Mutational analysis of an antibody Fv designed against an arsenical resistance operon repressor

The starting design is an antibody Fv that sits against helices and a connecting loop of the arsenical resistance operon repressor from Bacillota. All structures and outcomes here are computed predictions, not measurements, and real binding may differ.

Target: MNNADLIFKALSDPIRLDILKKLYSADSVCVCELVDIFDLSQSKLSYHLKLLLSANLINKTSEGKWNFYSVNKNEISNILTYEAIKKLFL

Starting design: VH: EVQLVESGGGLVQPGGSLRLSCAASGFDFSLYNMNWVRQAPGKGLEWVGQIVIDYGITTTHYAESVKGRFTISRDDSKNSLYLQMNSLKTEDTAVYYCARQARYNPSIRYWGQGTTVTVSS VL: DIVMTQTPLSLSVTPGQPASISCKSSQSLLDSDGDTQLNWVLQKPGQSPQRLIYEASNRSSGVPDRFSGSGSGTDFTLKISRVEAEDVGVYYCMQGLEGFTFGQGTKLEIK

This is the structural model for those sequences.
């Protein structure tokens, strides 16, 4: 079982819920696009992404110099019902 | 694309009243704090007031120069912001801008084109 | 009330040369989250204002990297490393800590 307090911490912030919603609508998103969409400094965005990564709710991949993020749909399906996912992220 | 279109400006006598509207489109209006900013002819920018949404509670704040005379309201079902101006004075003559605050910081991310209010006899 | 003071109020610059605008607030703009709520706004001739810098040093999307903001507490600076003809207009600093308050504006012109 994943650490439940990390999961609840990661999900209890409107910025992180908005990030997850954006990542649900796309296969993967570069960090540069996330900075532009959310109007957050890179350090604040990195803080939020780190919390999502630590909870295993997103994946990070690198392609050249660029970092890309995607939602971990299998992990989220293990902790949220489809109706919750639909309401929050779809 | 984000659009903010002000309307309702015009000529009004001192002591009169006027209601400005701002039609918003291209974003979820209900999620954003909104502001009015004005600019008198040949002068700098002056904040008029804001309507803030915090955990479902709506509050308004005003510059001292307009407190008690101006009222900001919003109708989320119509994607509209309003400025009711009462007891108008000649110093209220200005271009009035509708302004959308950034979602996660207190800065103004988008501005409308403005509507002109002239208060003179 | 937080008072914002800009210097200079007018600036005439040869293209390609640097420009610097100072802004001072009557009290610290550091908020309870540790963020500095100082913004820079440009109004080009005949246009609506546009945000350049937020939280003292963060450029808005689409703003060229020749613009930079710095400062903390009560003293802030906007720098343009190489002024271009498109940079003409009036520059305002704006505090976002308690409502909003603008400085008087700095008119930038090309010499």
């Amino acid at each position: 079982m994943n650490n439940a307090d990390l999961i609840f911490k990661a999900l209890s912030d409107p910025i992180r819920l908005d990030i997850l919603k954006k990542l649900y609508s796309a296969d993967s998103v570069c960090v540069c696009e996330l900075v532009d969409i959310f109007d957050l400094s890179q350090s604040k965005l990195s803080y939020h992404l780190k919390l999502l990564l630590s909870a295993n709710l997103i994946n990070k991949t690198s392609e050249g110099k660029w970092n890309f993020y995607s939602v971990n749909k299998n992990e989220i399906s293990n902790i949220l019902t489809y109706e919750a996912i639909k309401k929050l992220f779809l | 694309e984000v659009q903010l279109v002000e309307s309702g400006g015009g000529l009004v006598q001192p002591g009169g009243s006027l209601r400005l509207s701002c039609a918003a489109s291209g974003f979820d209006f209900s999620l954003y704090n909104m502001n009015w900013v004005r600019q008198a002819p040949g002068k700098g920018l002056e904040w008029v007031g804001q309507i803030v949404i915090d955990y479902g509670i709506t509050t308004t704040h005003y510059a001292e120069s307009v407190k008690g005379r101006f009222t900001i309201s919003r109708d989320d079902s119509k994607n509209s912001l309003y400025l009711q101006m009462n007891s108008l004075k000649t110093e209220d003559t200005a271009v009035y801008y509708c302004a959308r605050q950034a979602r996660y910081n207190p800065s103004i991310r988008y501005w409308g084109q403005g509507t002109t209010v002239t208060v003179s006899s | 009330d937080i008072v914002m003071t800009q210097t200079p109020l007018s600036l005439s610059v040869t293209p390609g040369q640097p420009a610097s605008i100072s802004c001072k607030s009557s009290q610290s703009l550091l908020d309870s989250d540790g963020d500095t709520q100082l913004n820079w706004v440009l109004q080009k001739p005949g246009q609506s204002p546009q945000r350049l810098i937020y939280e003292a040093s963060n450029r808005s999307s689409g703003v060229p990297d020749r613009f930079s903001g710095s400062g903390s507490g009560t003293d802030f600076t906007l720098k343009i490393s190489r002024v271009e003809a498109e940079d003409v207009g009036v520059y305002y600093c704006m505090q976002g800590l308690e409502g909003f308050t603008f400085g008087q504006g700095t008119k930038l012109e090309i010499k």

Binder residues carry the prefix H: (heavy chain) or L: (light chain) and are numbered sequentially along each chain; target residues have no prefix. In CDR-H3, H:Arg103 forms a salt bridge with Asp18, H:Tyr104 rests against Ile15 and hydrogen-bonds to Asp18, and H:Asn105 hydrogen-bonds to the backbone of loop residue Asp39. L:Asp35 in CDR-L1 and L:Glu55 in CDR-L2 form salt bridges with Lys44, framework residue L:Arg51 pairs with Asp39, and L:Ser61 in CDR-L2 hydrogen-bonds to Asp36.

Trial 1, H:Y104P, replaces the tyrosine that touches Ile15 and Asp18. The mutation is predicted to be strongly deleterious, and the Fv cannot be placed reliably. Proline lacks both the aromatic ring and the hydrogen-bond donor, and it may also distort the loop.

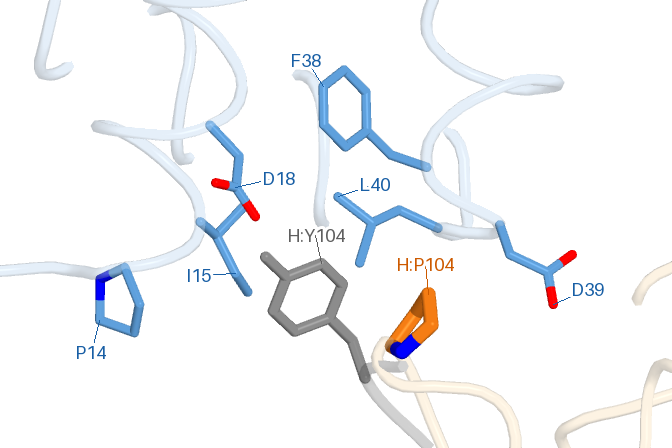
H:Y104P laid onto the earlier pose near Ile15, Asp18 and Phe38, with the old side chain gray, the new one orange and target residues blue. In every panel, a dashed line is a polar contact in that particular model; some don't hold up in repeat predictions, and the text doesn't count them.

Trial 2, H:Y104H + L:D35N, changes the same tyrosine and an aspartate paired with Lys44. The variant is predicted to bind worse than the start and has no dependable pose. A smaller ring, the lost negative charge or both could be responsible.

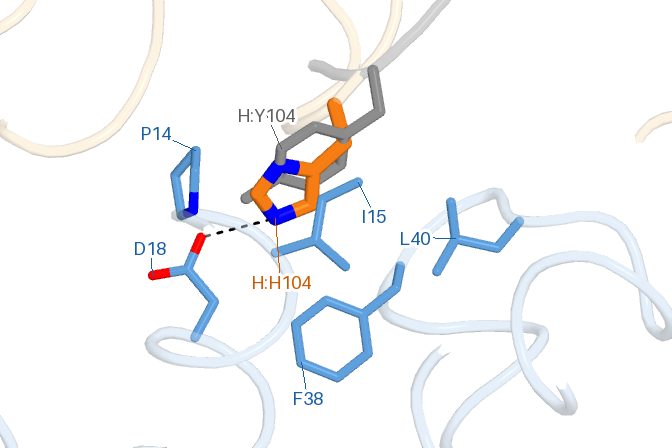
H:Y104H beside Pro14, Ile15, Asp18 and Phe38.

Trial 3, H:R103K + H:Y104W, alters both residues that contact Asp18. The pair is predicted to be beneficial and is carried forward. H:Lys103 keeps the salt bridge, while H:Trp104 keeps the hydrogen bond and spreads over Pro14, Ile15, Asp18 and Phe38. The larger indole plausibly covers this mostly nonpolar patch better, although neither mutation is tested alone.

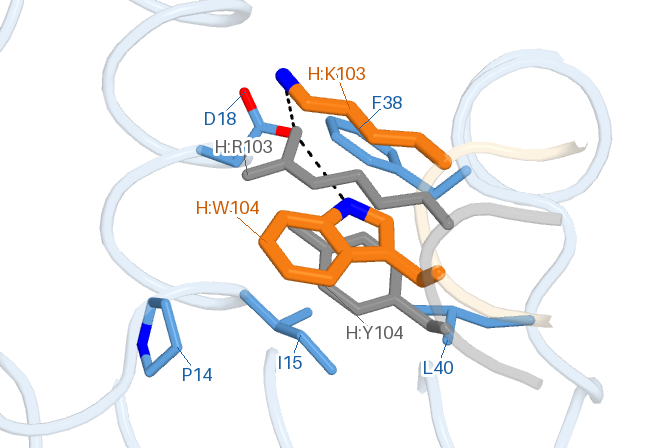
H:R103K + H:Y104W with Pro14, Ile15, Asp18 and Phe38.

Trial 4, H:R109K + L:D35E, changes a CDR-H3 arginine that now bridges Asp36 and Asp39, along with the aspartate facing Lys44. The combination is predicted to be neutral and is not kept. H:Lys109 pairs with Asp39 and hydrogen-bonds to the Asp36 backbone, and L:Glu35 still pairs with Lys44. Preserving both charges probably explains the tolerance.

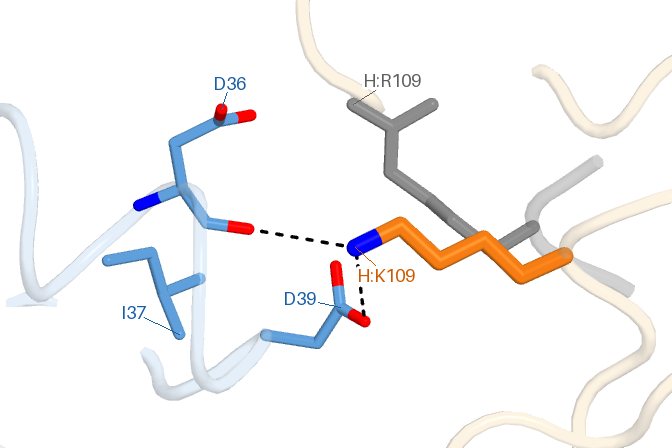
H:R109K near Asp36, Ile37 and Asp39.

In trial 5, H:A102K + H:R109N replaces a CDR-H3 alanine lying against Asp39 and the arginine paired with Asp36 and Asp39. The result is far inferior by the score to the best design so far, and its placement is uncertain. Asparagine cannot form the salt bridges, and lysine may be too long for the alanine's space.

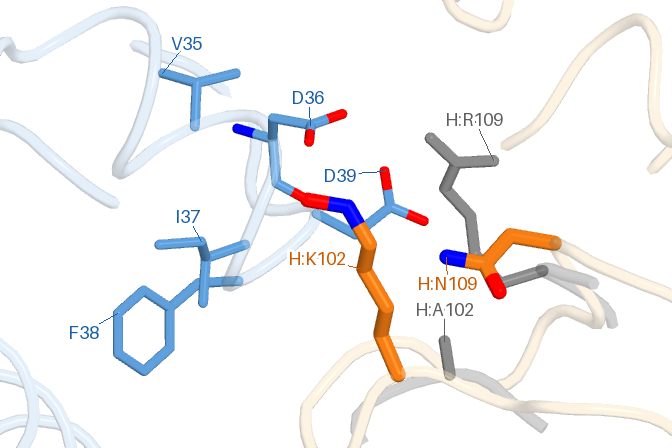
H:A102K + H:R109N along the target stretch from Val35 to Asp39.

Trial 6, H:W104S, exchanges the indole covering Pro14, Ile15, Asp18 and Phe38 for a small polar side chain. Predicted binding is much worse, and no convincing pose emerges. This single change suggests that the large ring is a main anchor.

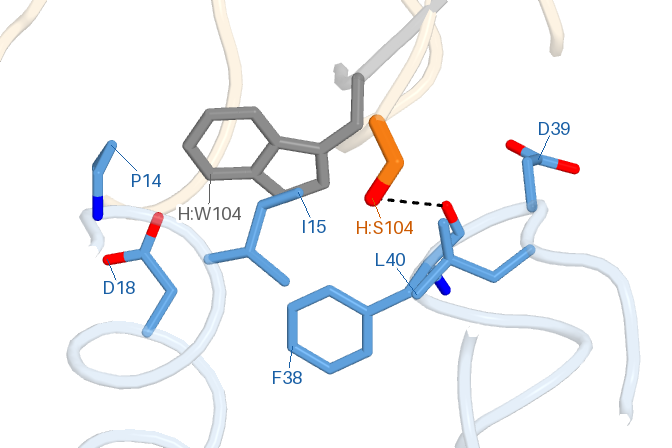
H:W104S facing Pro14, Ile15, Asp18 and Phe38.

Trial 7, H:A102S, adds a hydroxyl to the alanine against Asp39. The variant is superior by the score and becomes the best design so far. H:Ser102 stays in contact with Asp39 and gains a hydrogen bond to it, apparently supplying a donor with little extra bulk.

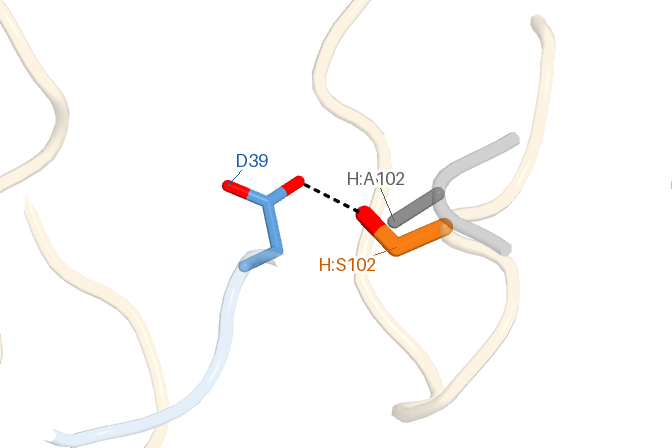
H:A102S next to Asp39.

Trial 8 introduces L:Y54E + L:S61M. Framework residue L:Tyr54 leans on Asp39 and hydrogen-bonds to the Leu40 backbone, while L:Ser61 bonds to Asp36. The pair is predicted to be strongly deleterious, leaving the complex poorly defined. Glutamate may be repelled by Asp39, and methionine cannot reproduce the serine's hydrogen bond.

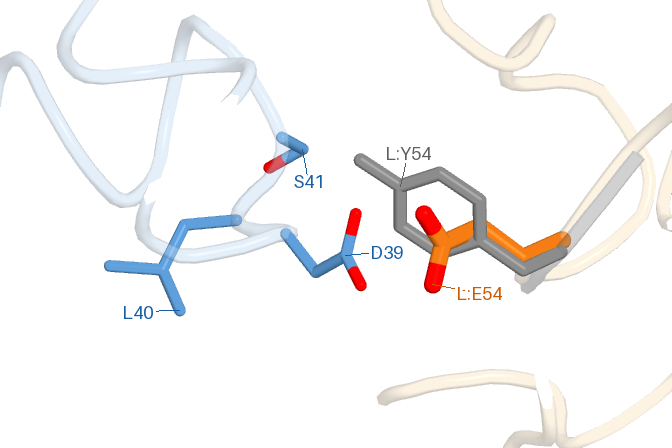
L:Y54E laid onto the earlier pose beside Asp39, Leu40 and Ser41.

Trial 9, H:W104H + H:R109K, changes the tryptophan on Pro14, Ile15 and Asp18 and the arginine on Asp36 and Asp39. By the score, the variant is far inferior. H:His104 still bonds to Asp18 and touches Ile15 and Phe38, but misses Pro14. H:Lys109 keeps both salt bridges but loses the arginine's bond to the Asp36 backbone. Since this lysine is tolerated in trial 4, the smaller ring is the likelier cause.

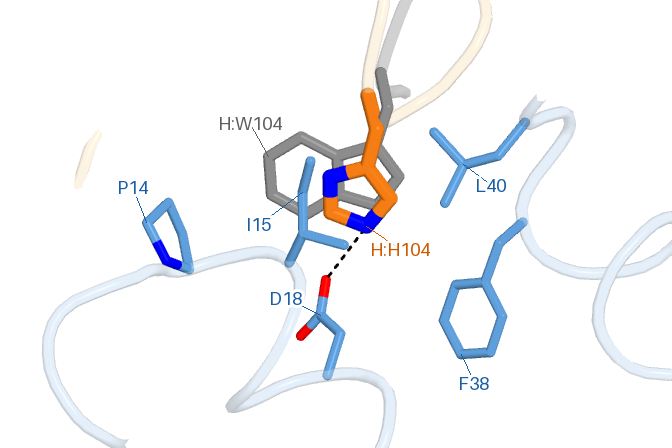
H:W104H among Pro14, Ile15, Asp18 and Phe38.

Trial 10, H:N105H, replaces the asparagine bonded to the Asp39 backbone. It is predicted to bind better and is retained. Histidine makes the same bond. Elsewhere, L:Tyr54 trades its packing against Asp39 for a hydrogen bond to the Ser41 backbone, and L:Ser61 loses its bond to Asp36. The interface may settle differently, but the contacts do not clearly explain the gain.

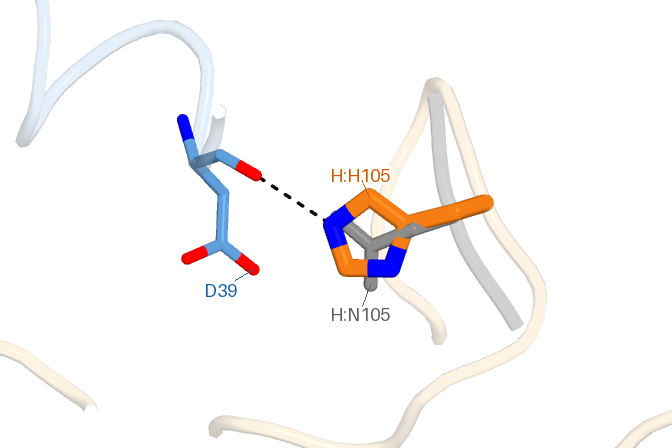
H:N105H beside Asp39.

Trial 11, H:T58I + L:G96S, alters positions in CDR-H2 and CDR-L3 that have no consistent contact with the target. The predicted effect is neutral, and the pair is dropped. Neither new residue engages the target, and contacts gained and lost around Asp36 and Asp39 may offset each other.

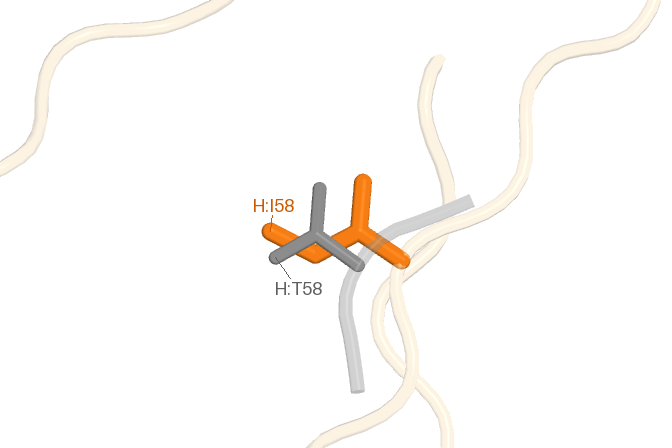
H:T58I, with no target residue close enough to be drawn.

Trial 12, H:S102A, reverts the serine that hydrogen-bonds to Asp39. The reversion is predicted to be deleterious. Alanine only grazes Asp39, and H:Arg109 loses its bond to the Asp36 backbone. Together with trial 7, this supports a useful role for the hydroxyl.

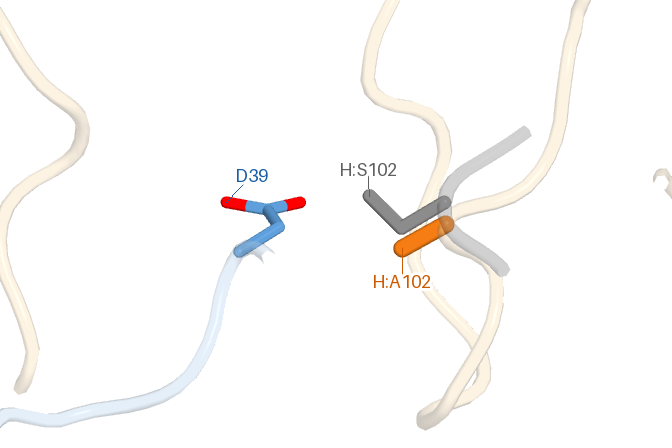
H:S102A next to Asp39.

Trial 13, H:T58I + L:D33K, combines the CDR-H2 mutation with a charge reversal in CDR-L1; neither original residue holds a lasting target contact. The variant is superior by the score, and both mutations are carried forward. The new residues also stay clear of the target, so contacts do not explain the result. Trial 11 hints that L:D33K matters more, perhaps through long-range electrostatics, but does not isolate it.

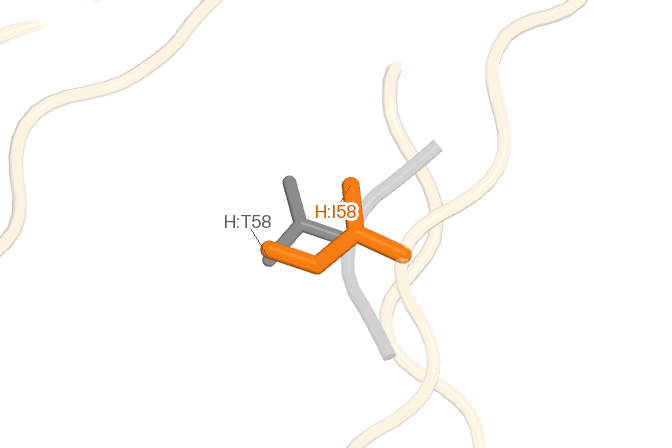
The site of H:T58I, with no target residue within drawing range.

Trial 14, H:S107I + H:R109G, changes a CDR-H3 serine with no regular target partner and the arginine holding Asp36 and Asp39. The variant is predicted to bind much worse and cannot be positioned with confidence. Loss of the arginine's salt bridges is a likely cause, though either mutation could reshape the loop.

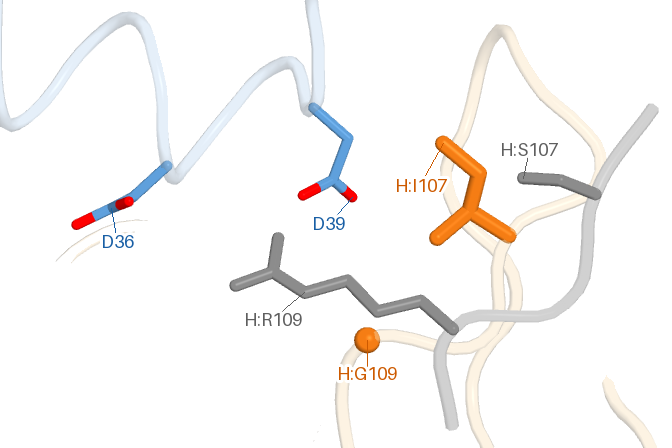
H:S107I + H:R109G near Asp36 and Asp39.

Trial 15, L:D35E + L:E55R, alters both acidic partners of Lys44. The predicted effect is strongly deleterious. L:Glu35 keeps its salt bridge, but L:Arg55 puts a positive charge close to Lys44, and L:Tyr54 loses its bond to the Leu40 backbone. Charge repulsion is the more plausible explanation, because L:D35E is tolerated in trial 4.

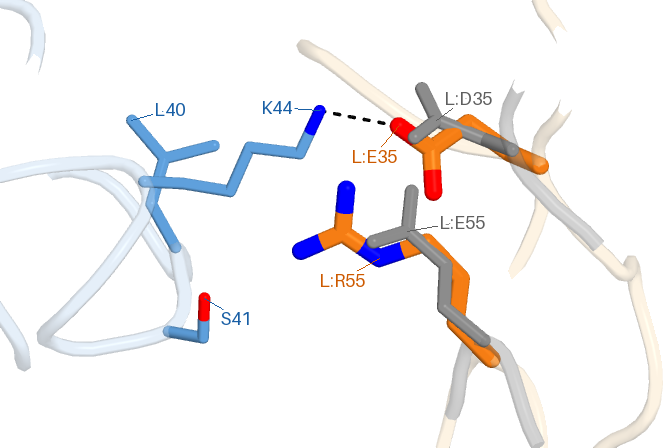
L:D35E + L:E55R with Leu40, Ser41 and Lys44.

Trial 16, H:W104Y + H:H105L, replaces the tryptophan lying over Pro14, Ile15 and Asp18 and the histidine bonded to the Asp39 backbone. It is inferior by the score to the best design so far. H:Tyr104 touches Ile15 and Phe38 and bonds to Asp18 but misses Pro14, while H:Leu105 loses the backbone bond and scarcely reaches Asp39. Either loss could account for the decline.

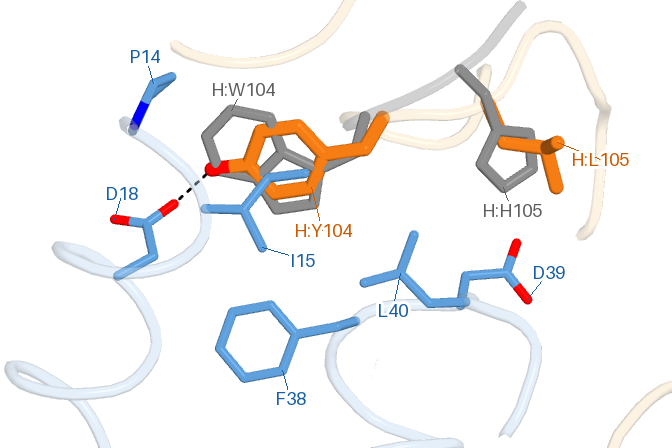
H:W104Y + H:H105L near Pro14, Ile15, Asp18, Phe38 and Asp39.

Trial 17, H:S102N + H:R109S, changes the serine bonded to Asp39 and the arginine bridging Asp36 and Asp39. Predicted binding is much worse, and the Fv shifts on the target. H:Asn102 bonds to the Phe38 backbone, H:Ser109 only brushes Asp39, and L:Tyr54 loses its backbone bonds. New contacts, from H:Leu31 to Lys22 and from H:Tyr55 to Leu17 and Leu88, apparently do not make up for the disrupted polar network.

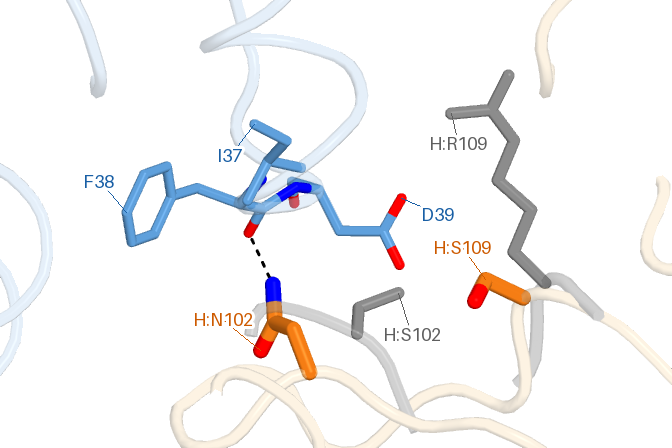
H:S102N + H:R109S near Ile37, Phe38 and Asp39, with the old binder laid onto the new pose.

The best design overall comes from trial 13 and carries H:T58I + H:A102S + H:R103K + H:Y104W + H:N105H + L:D33K. It is far superior to the start by the score, and its interface is predicted with moderate confidence.

Final design: VH: EVQLVESGGGLVQPGGSLRLSCAASGFDFSLYNMNWVRQAPGKGLEWVGQIVIDYGIITTHYAESVKGRFTISRDDSKNSLYLQMNSLKTEDTAVYYCARQSKWHPSIRYWGQGTTVTVSS VL: DIVMTQTPLSLSVTPGQPASISCKSSQSLLDSKGDTQLNWVLQKPGQSPQRLIYEASNRSSGVPDRFSGSGSGTDFTLKISRVEAEDVGVYYCMQGLEGFTFGQGTKLEIK

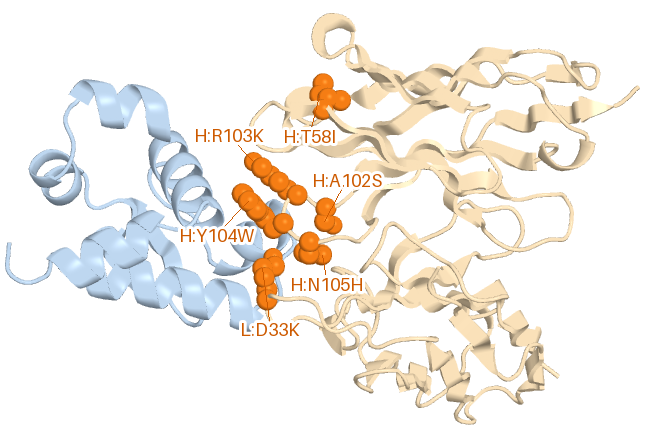
The whole final complex, with the target pale blue, the binder pale orange and side chains that differ from the start as orange spheres.

The predictions favor a binder that combines a large aromatic anchor with charges complementary to the target's. Tryptophan at H:104 covers Pro14, Ile15 and Asp18, beside a positive residue at H:103 that pairs with Asp18. Around Asp36 and Asp39, they favor a small hydrogen-bond donor such as serine at H:102, histidine at H:105 and a positive side chain at H:109, with L:Arg51 adding a salt bridge. L:Tyr54 holds the backbone of Leu40 and Ser41, and acidic residues at L:35 and L:55 meet Lys44. The predictions argue against proline or smaller side chains at H:104 and against removing the hydroxyl at H:102. On the less direct evidence of paired mutations, they also disfavor an uncharged H:109, leucine at H:105, an acid at L:54 near Asp39, and a positive charge at L:55 facing Lys44.